# Lecture notes: a nanobody against a MarR family transcriptional regulator

The target is a MarR family transcriptional regulator, possibly one domain of it: MDHDGDRSGTDGDADGDPFEADDDRVALGLALLARLEHDSLSLADAVDRIETVTSDPTITRTILDEAELRGIIDRDDGIVRPKSRQYVRFGQDIVTKEGEFSCRRCGSGLSTGYFIDLEAGELGPFGSSCIRKVTGRDG

The binder is a nanobody, and the starting design was: EVQLVESGGGLVQAGGSLGLSCSASGLTDRYNVLGWYRQAPGKQREFVARISTTGYTKYADTVKGRFTISRDNAKNTVYLQMNSLKPEDTAVYYCSSSSFLEGTYWGQGTLVTVSS

Every structure and every outcome below is computed, a model's estimate of how well the two chains fit together, and nothing here was measured. Residues are numbered sequentially along each chain, not by an antibody scheme.

## CDR1 beside the target's Glu119

The first design carried V33E. Val33 sits in CDR1, where it made only slight contact with the target's Glu119. After V33E, the binder was predicted to show a large loss in affinity relative to the incumbent, which stayed as it was. The model found no placement of Glu33 it could trust. The likely reason is charge: a glutamate was brought up to a target glutamate, and like charges repel.

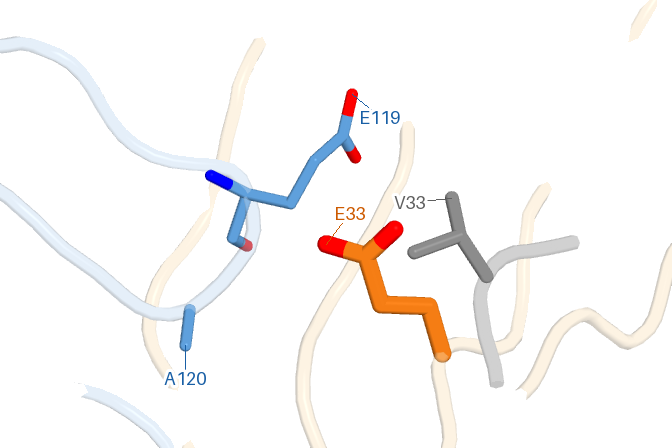
Close-up of V33E, with the old side chain in gray, the new one in orange and the target's Glu119 and Ala120 in blue. These views use one predicted model apiece and draw its polar contacts as dashes; the discussion ignores those that don't recur across predictions.

## The CDR2 edge and the CDR3 tip

The next design combined R50T + L101G. Arg50, in CDR2, had lain against the target's Glu119, and Leu101, in CDR3, against the target's Arg70. By the model's reckoning, this variant was a stronger binder than the incumbent, so both substitutions were carried forward. Thr50 made no lasting contact, and Gly101 only grazed the target's Arg70 and Ile72. The binder shifted, however. Its Phe100 left Arg70 and Ile72 for the target's Leu30 and Ala31, while its Lys58 exchanged a salt bridge with Asp117 for a hydrogen bond to that residue's backbone. Perhaps the smaller side chains let the nonpolar Phe100 reach nonpolar partners, though the pair does not show which substitution mattered.

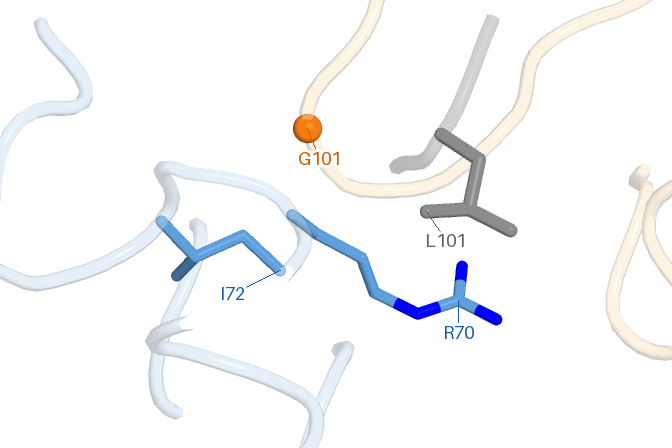
Close-up of L101G near the target's Arg70 and Ile72, with the old binder laid onto the new pose.

R30Y + Y56F came next. In the incumbent, Arg30 of CDR1 formed a salt bridge with the target's Asp23. Tyr56 of CDR2 hydrogen-bonded to Asp117 and rested on Ala120 and Gly121. Against the target, the variant was predicted to perform far worse than the incumbent, which was kept. Neither new side chain was placed with confidence. The pair removed a positive charge facing an acidic residue and a hydroxyl that had a polar partner; either loss could have hurt, and the two cannot be separated.

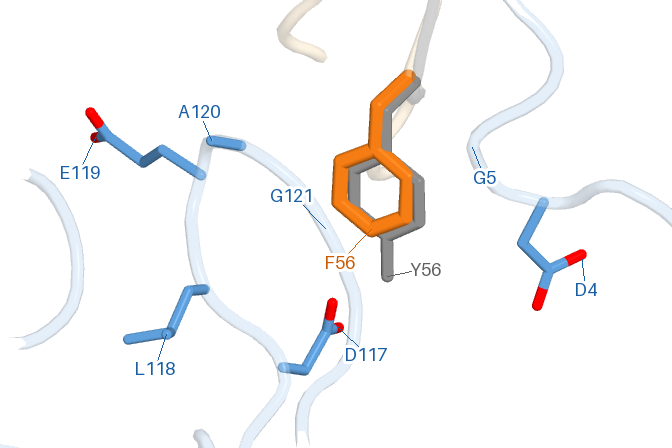
Close-up of Y56F near the target's Asp117, Glu119, Ala120 and Gly121, with the variant laid onto the earlier design's pose.

Y31R + F100M changed two aromatic residues. Tyr31, in CDR1, covered the target's Asp23, Val26, Ala27, Leu30 and Arg70. Phe100, in CDR3, sat against Leu30, Ala31 and Glu119, and its backbone hydrogen-bonded to Arg70. After Y31R + F100M, the binder was predicted to show a large loss in affinity, and the incumbent remained. No reliable contacts could be read for either residue. A plausible cause is the loss of broad aromatic surface over a largely nonpolar helix, with no way to divide the blame.

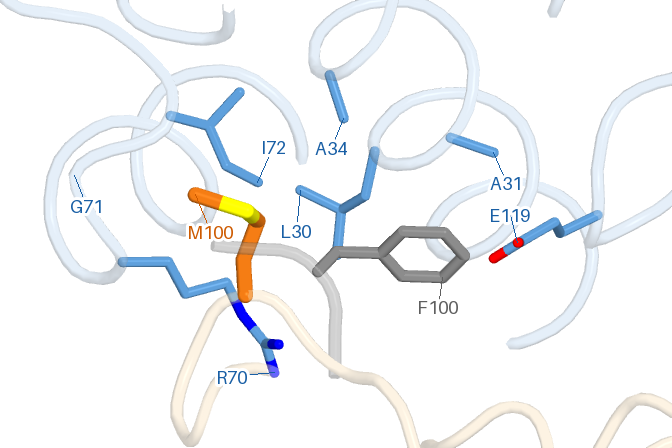
Close-up of F100M near the target's Leu30, Ala31, Arg70 and Glu119, with the variant laid onto the earlier design's pose.

G101A, made alone, added a single methyl group to a CDR3 residue that only grazed the target's Arg70 and Ile72. By the model's reckoning, the variant was a much weaker binder than the incumbent, which stayed in place. Ala101 had no dependable position. Contacts this slight do not explain so large a drop; one possibility is that the loop has little room for a side chain here.

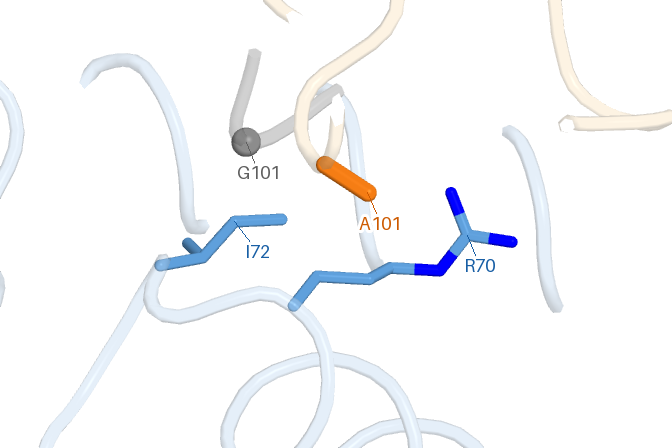
Close-up of G101A near the target's Arg70 and Ile72, with the variant laid onto the earlier design's pose.

## The acidic patch facing CDR1 and CDR2

R30D + V33A returned to CDR1. Arg30 still held its salt bridge with the target's Asp23, and Val33 lay against Glu119. Against the target, this variant was predicted to perform far worse than the incumbent, which was retained. The model could not settle either residue. Asp30 would set a negative charge near the target's Asp23, a likely source of repulsion, but the trimming of Val33 may have contributed.

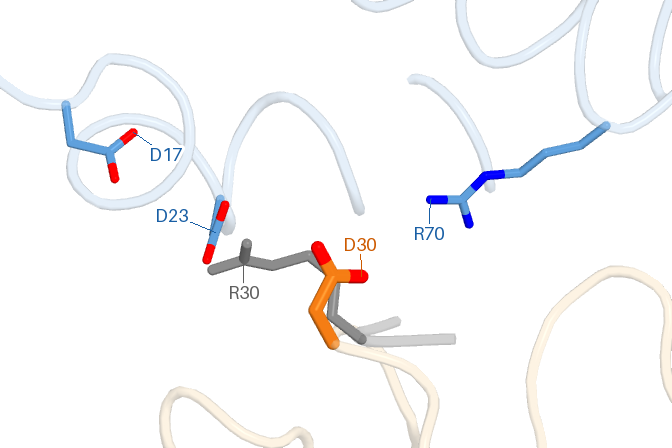
Close-up of R30D near the target's Asp17, Asp23 and Arg70.

T53V + Y56R moved to CDR2. Thr53 had no lasting contact with the target, whereas Tyr56 had its hydrogen bond to Asp117 and its footing on Ala120 and Gly121. After T53V + Y56R, the binder was predicted to show a large loss in affinity, and the incumbent stood. The new contacts could not be read with confidence. Arg56 would bring a charge suited to Asp117 but give up the aromatic ring, which may be the greater cost; the pairing leaves that unproven.

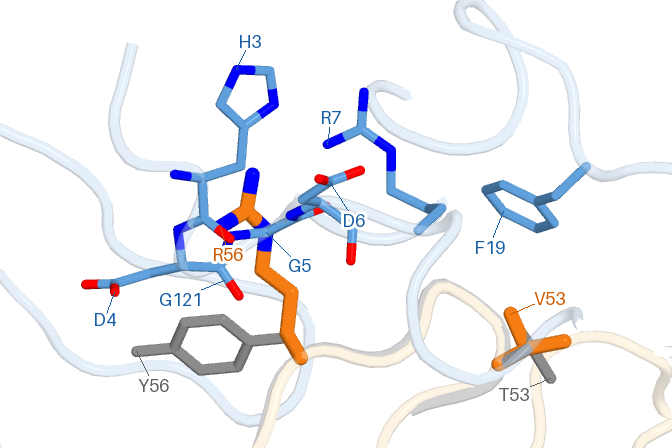
Close-up of Y56R + T53V near the target's Asp4, Phe19 and Gly121, with the variant laid onto the earlier design's pose.

Y31M + T54L + F100Y touched three positions. Tyr31 and Phe100 made the helix contacts already described, and Thr54 of CDR2 lightly touched the target's Asp24 and Ala120. By the model's reckoning, the variant was a much weaker binder than the incumbent, which was kept. None of the three new side chains had a trustworthy placement. Met31 lacks an aromatic ring, Leu54 puts a greasy group near an aspartate, and Tyr100 adds a polar hydroxyl beside nonpolar residues. Any of these might have hurt.

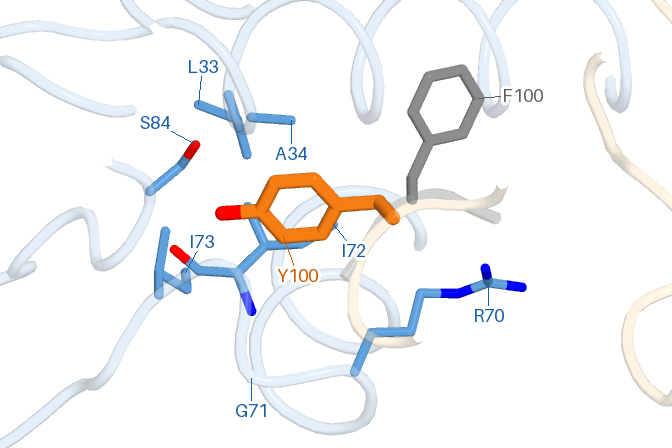
Close-up of F100Y near the target's Ala34, Arg70 and Ile72, with the variant laid onto the earlier design's pose.

S52R + F100M paired a CDR2 change with one in CDR3. Ser52 had only slight contact with the target's Glu119 and Ala120, while Phe100 sat on Leu30, Ala31 and Glu119. Against the target, the variant was predicted to perform far worse than the incumbent, which did not change. Again the interface was left unresolved. Losing the ring at position 100 is a reasonable suspect, but the bulky Arg52 came with it.

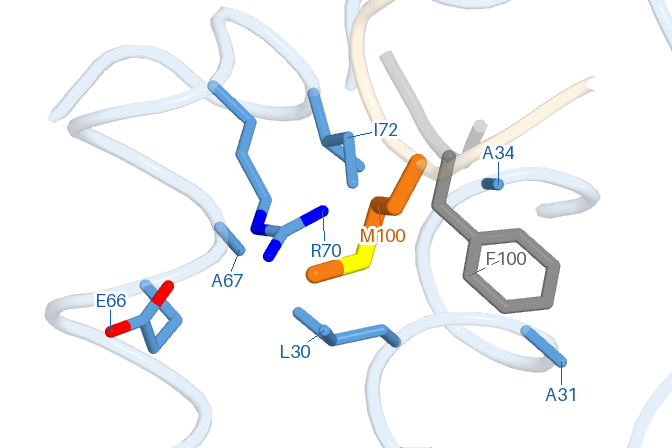
Close-up of F100M near the target's Leu30, Ala31, Arg70 and Ile72, with the variant laid onto the earlier design's pose.

T54S + G101S made two small changes. Thr54 lightly touched the target's Asp24 and Ala120, and Gly101 grazed Arg70 and Ile72. After T54S + G101S, the binder was predicted to show a large loss in affinity, leaving the incumbent in place. Neither serine was confidently positioned. Ser54 keeps the hydroxyl, so the side chain added at position 101 is the likelier problem, though the pair does not prove it.

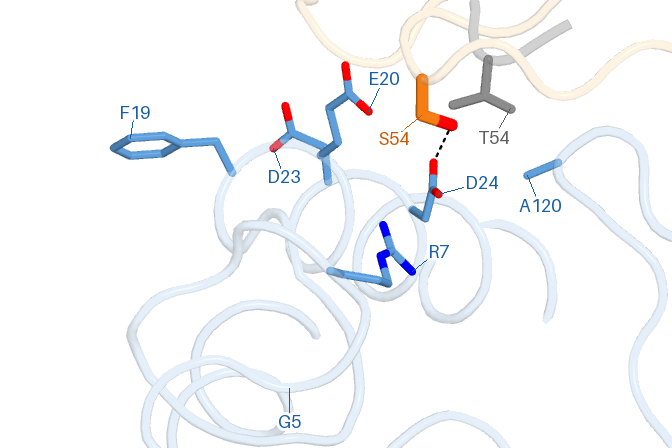
Close-up of T54S near the target's Phe19, Asp23, Asp24 and Ala120.

T54D tested position 54 by itself, starting from the same light contacts with the target's Asp24 and Ala120. By the model's reckoning, the variant was a much weaker binder than the incumbent, which was retained. Asp54 had no clear resting place. Repulsion between it and the target's Asp24 is the simplest explanation.

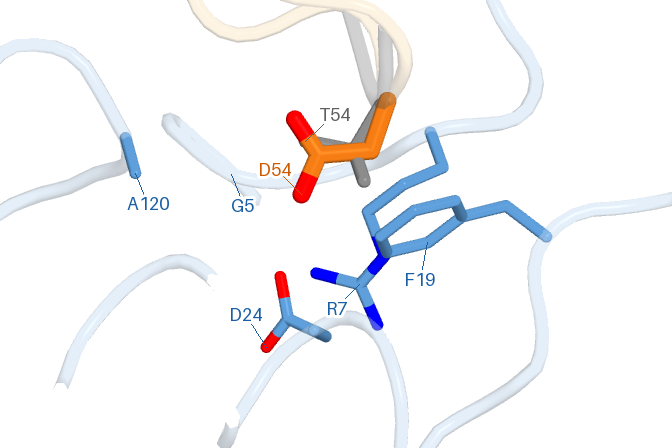
Close-up of T54D near the target's Phe19, Asp24 and Ala120, with the variant laid onto the earlier design's pose.

## Position 58 and the CDR3 tip

K58R exchanged one positive side chain for another in CDR2. Lys58 lay against the target's Asp117 and hydrogen-bonded to its backbone. Against the target, the variant was predicted to perform better than the incumbent, and K58R was carried forward. Arg58 formed salt bridges with the target's Asp93, Asp117 and Glu119, despite lying near the like-charged Arg35 and Arg89. Arginine's larger charged group probably served this cluster of acids better than lysine's.

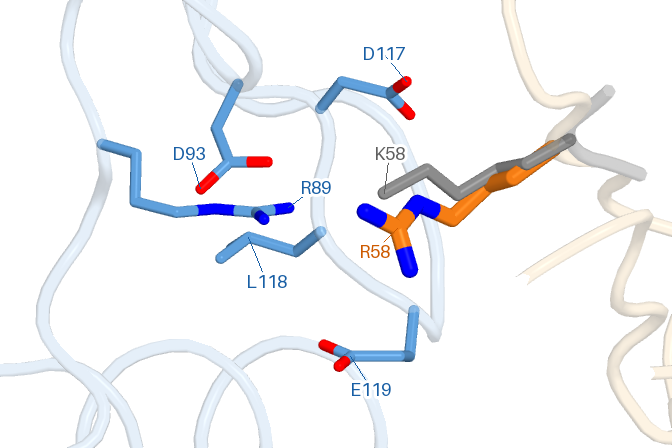
Close-up of K58R near the target's Arg89, Asp93, Asp117 and Glu119.

G101L put leucine back at the CDR3 tip, where Gly101 grazed the target's Arg70 and Ile72. After G101L, the binder was predicted to show a large loss in affinity, and the incumbent was kept. Leu101 did rest on Arg70, Tyr31 gained a hydrogen bond to Asp23, and Tyr56 reached Glu119. But Phe100 moved onto Ala34, losing Leu30, Ala31 and its backbone hydrogen bond to Arg70. The leucine's contact seems to have cost Phe100 better ones.

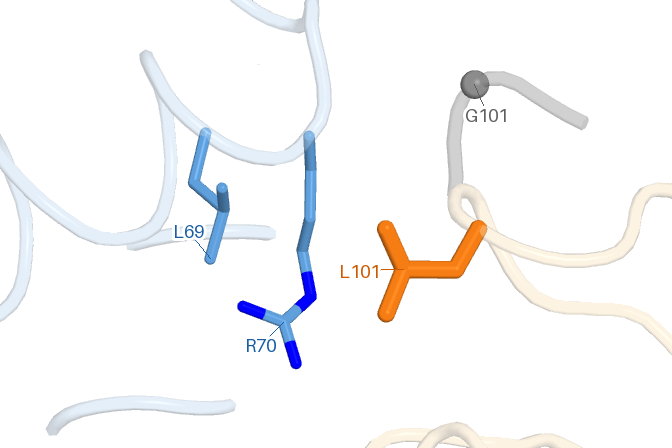
Close-up of G101L near the target's Leu69 and Arg70, with the old binder laid onto the new pose.

## CDR1 and CDR2 working together

Y31I + V33P + Y56F altered three positions. Tyr31 covered the target's Asp23, Val26, Ala27 and Leu30; Val33 brushed Glu119; and Tyr56 hydrogen-bonded to Asp117 while resting on Asp117, Ala120, Gly121 and Glu122. By the model's reckoning, the variant was a much weaker binder than the incumbent, which stayed. The model offered no dependable contacts for the replacements. A lost ring, a rigid proline and a missing hydroxyl are all candidates, and none can be singled out.

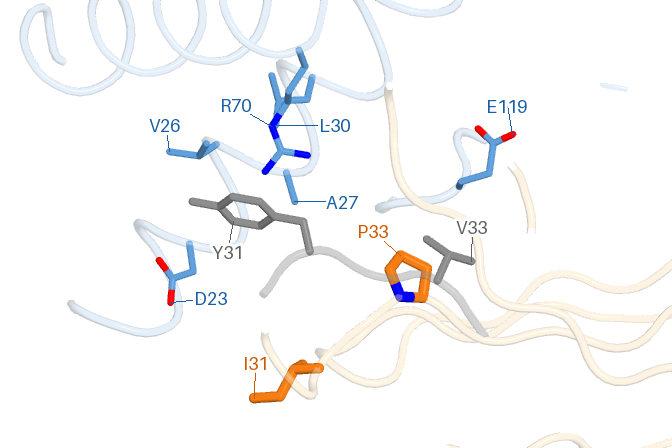
Close-up of Y31I + V33P near the target's Asp23, Val26, Leu30 and Glu119, with the variant laid onto the earlier design's pose.

V33I + T53R + T54S also changed three. Val33 brushed the target's Glu119, Thr53 had no lasting contact, and Thr54 hydrogen-bonded to Asp24 and lay against it. Against the target, the variant was predicted to perform better than the incumbent, and all three substitutions were carried forward. Ile33 settled more fully on Glu119. Arg53 made a salt bridge with Asp17, hydrogen-bonded to its backbone and lay on Phe19. Ser54 kept the hydrogen bond to Asp24 and also touched Phe19. The new charge pairing at Arg53 is the most visible gain, but the trio cannot assign credit.

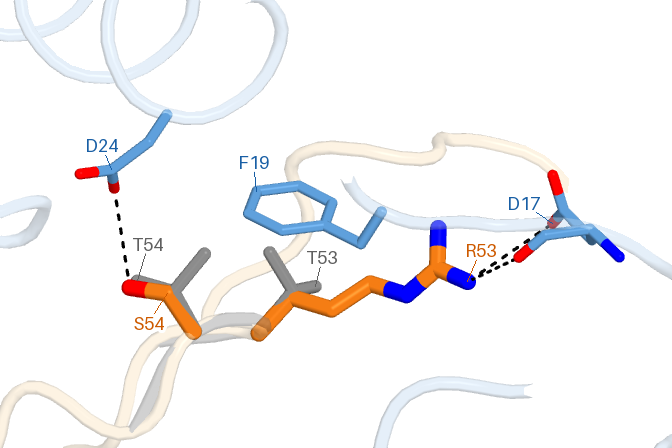
Close-up of T54S + T53R near the target's Asp17, Phe19 and Asp24, with the old binder laid onto the new pose.

R30F + S54A followed. Arg30 now bridged the target's Asp17 and Asp23 and hydrogen-bonded to the backbone of Pro18; Ser54 touched Phe19 and hydrogen-bonded to Asp24. After R30F + S54A, the binder was predicted to show a large loss in affinity, so the incumbent held. Neither replacement was placed reliably. Both substitutions removed polar groups that had acidic partners, which probably hurt, in shares unknown.

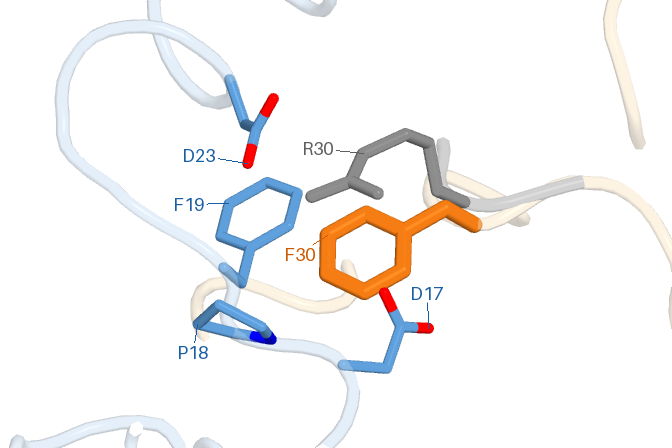
Close-up of R30F near the target's Asp17, Pro18, Phe19 and Asp23, with the variant laid onto the earlier design's pose.

## The complete interface

The best design overall was the one that introduced V33I + T53R + T54S, on top of R50T, L101G and K58R. It was predicted to bind much more strongly than the start, with moderate confidence in its interface: EVQLVESGGGLVQAGGSLGLSCSASGLTDRYNILGWYRQAPGKQREFVATISRSGYTRYADTVKGRFTISRDNAKNTVYLQMNSLKPEDTAVYYCSSSSFGEGTYWGQGTLVTVSS

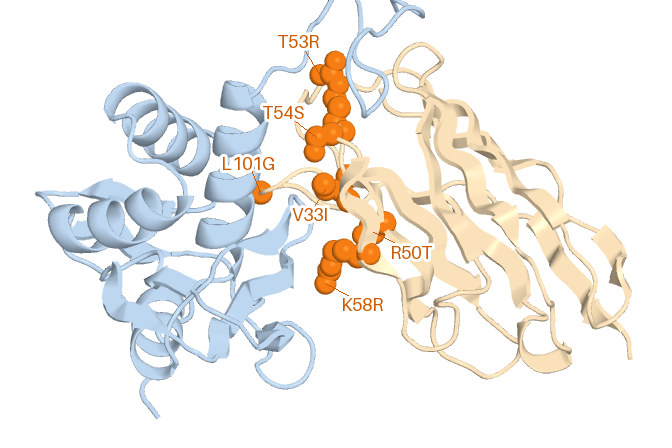
The whole final complex, with the target in pale blue, the binder in pale orange and the side chains that differ from the start as orange spheres.

## What this target wants from a binder

The predictions favor positive charge against the target's acidic patches. Arg58 has the clearest support, since K58R was made alone. Arg30 and Arg53 fit the same pattern near Asp17 and Asp23, although they were only ever changed in company. Negative charge is best avoided at positions 33 and 54, where single substitutions to acids were predicted to be far worse.

The predictions also favor aromatic side chains at three positions: Tyr31 and Phe100 over the target's helix, and Tyr56 beside Asp117. Every replacement tried there accompanied a large predicted loss, but always alongside other changes.

At position 54, a small hydroxyl side chain, Thr or Ser, suits the target's Asp24. At position 33, a nonpolar side chain such as Val or Ile is favored beside Glu119. Position 101 is best left as glycine: alanine and leucine, each tried alone, were both predicted to be far worse. The general lesson is that a side chain adding its own contact may still cost the interface more than it brings.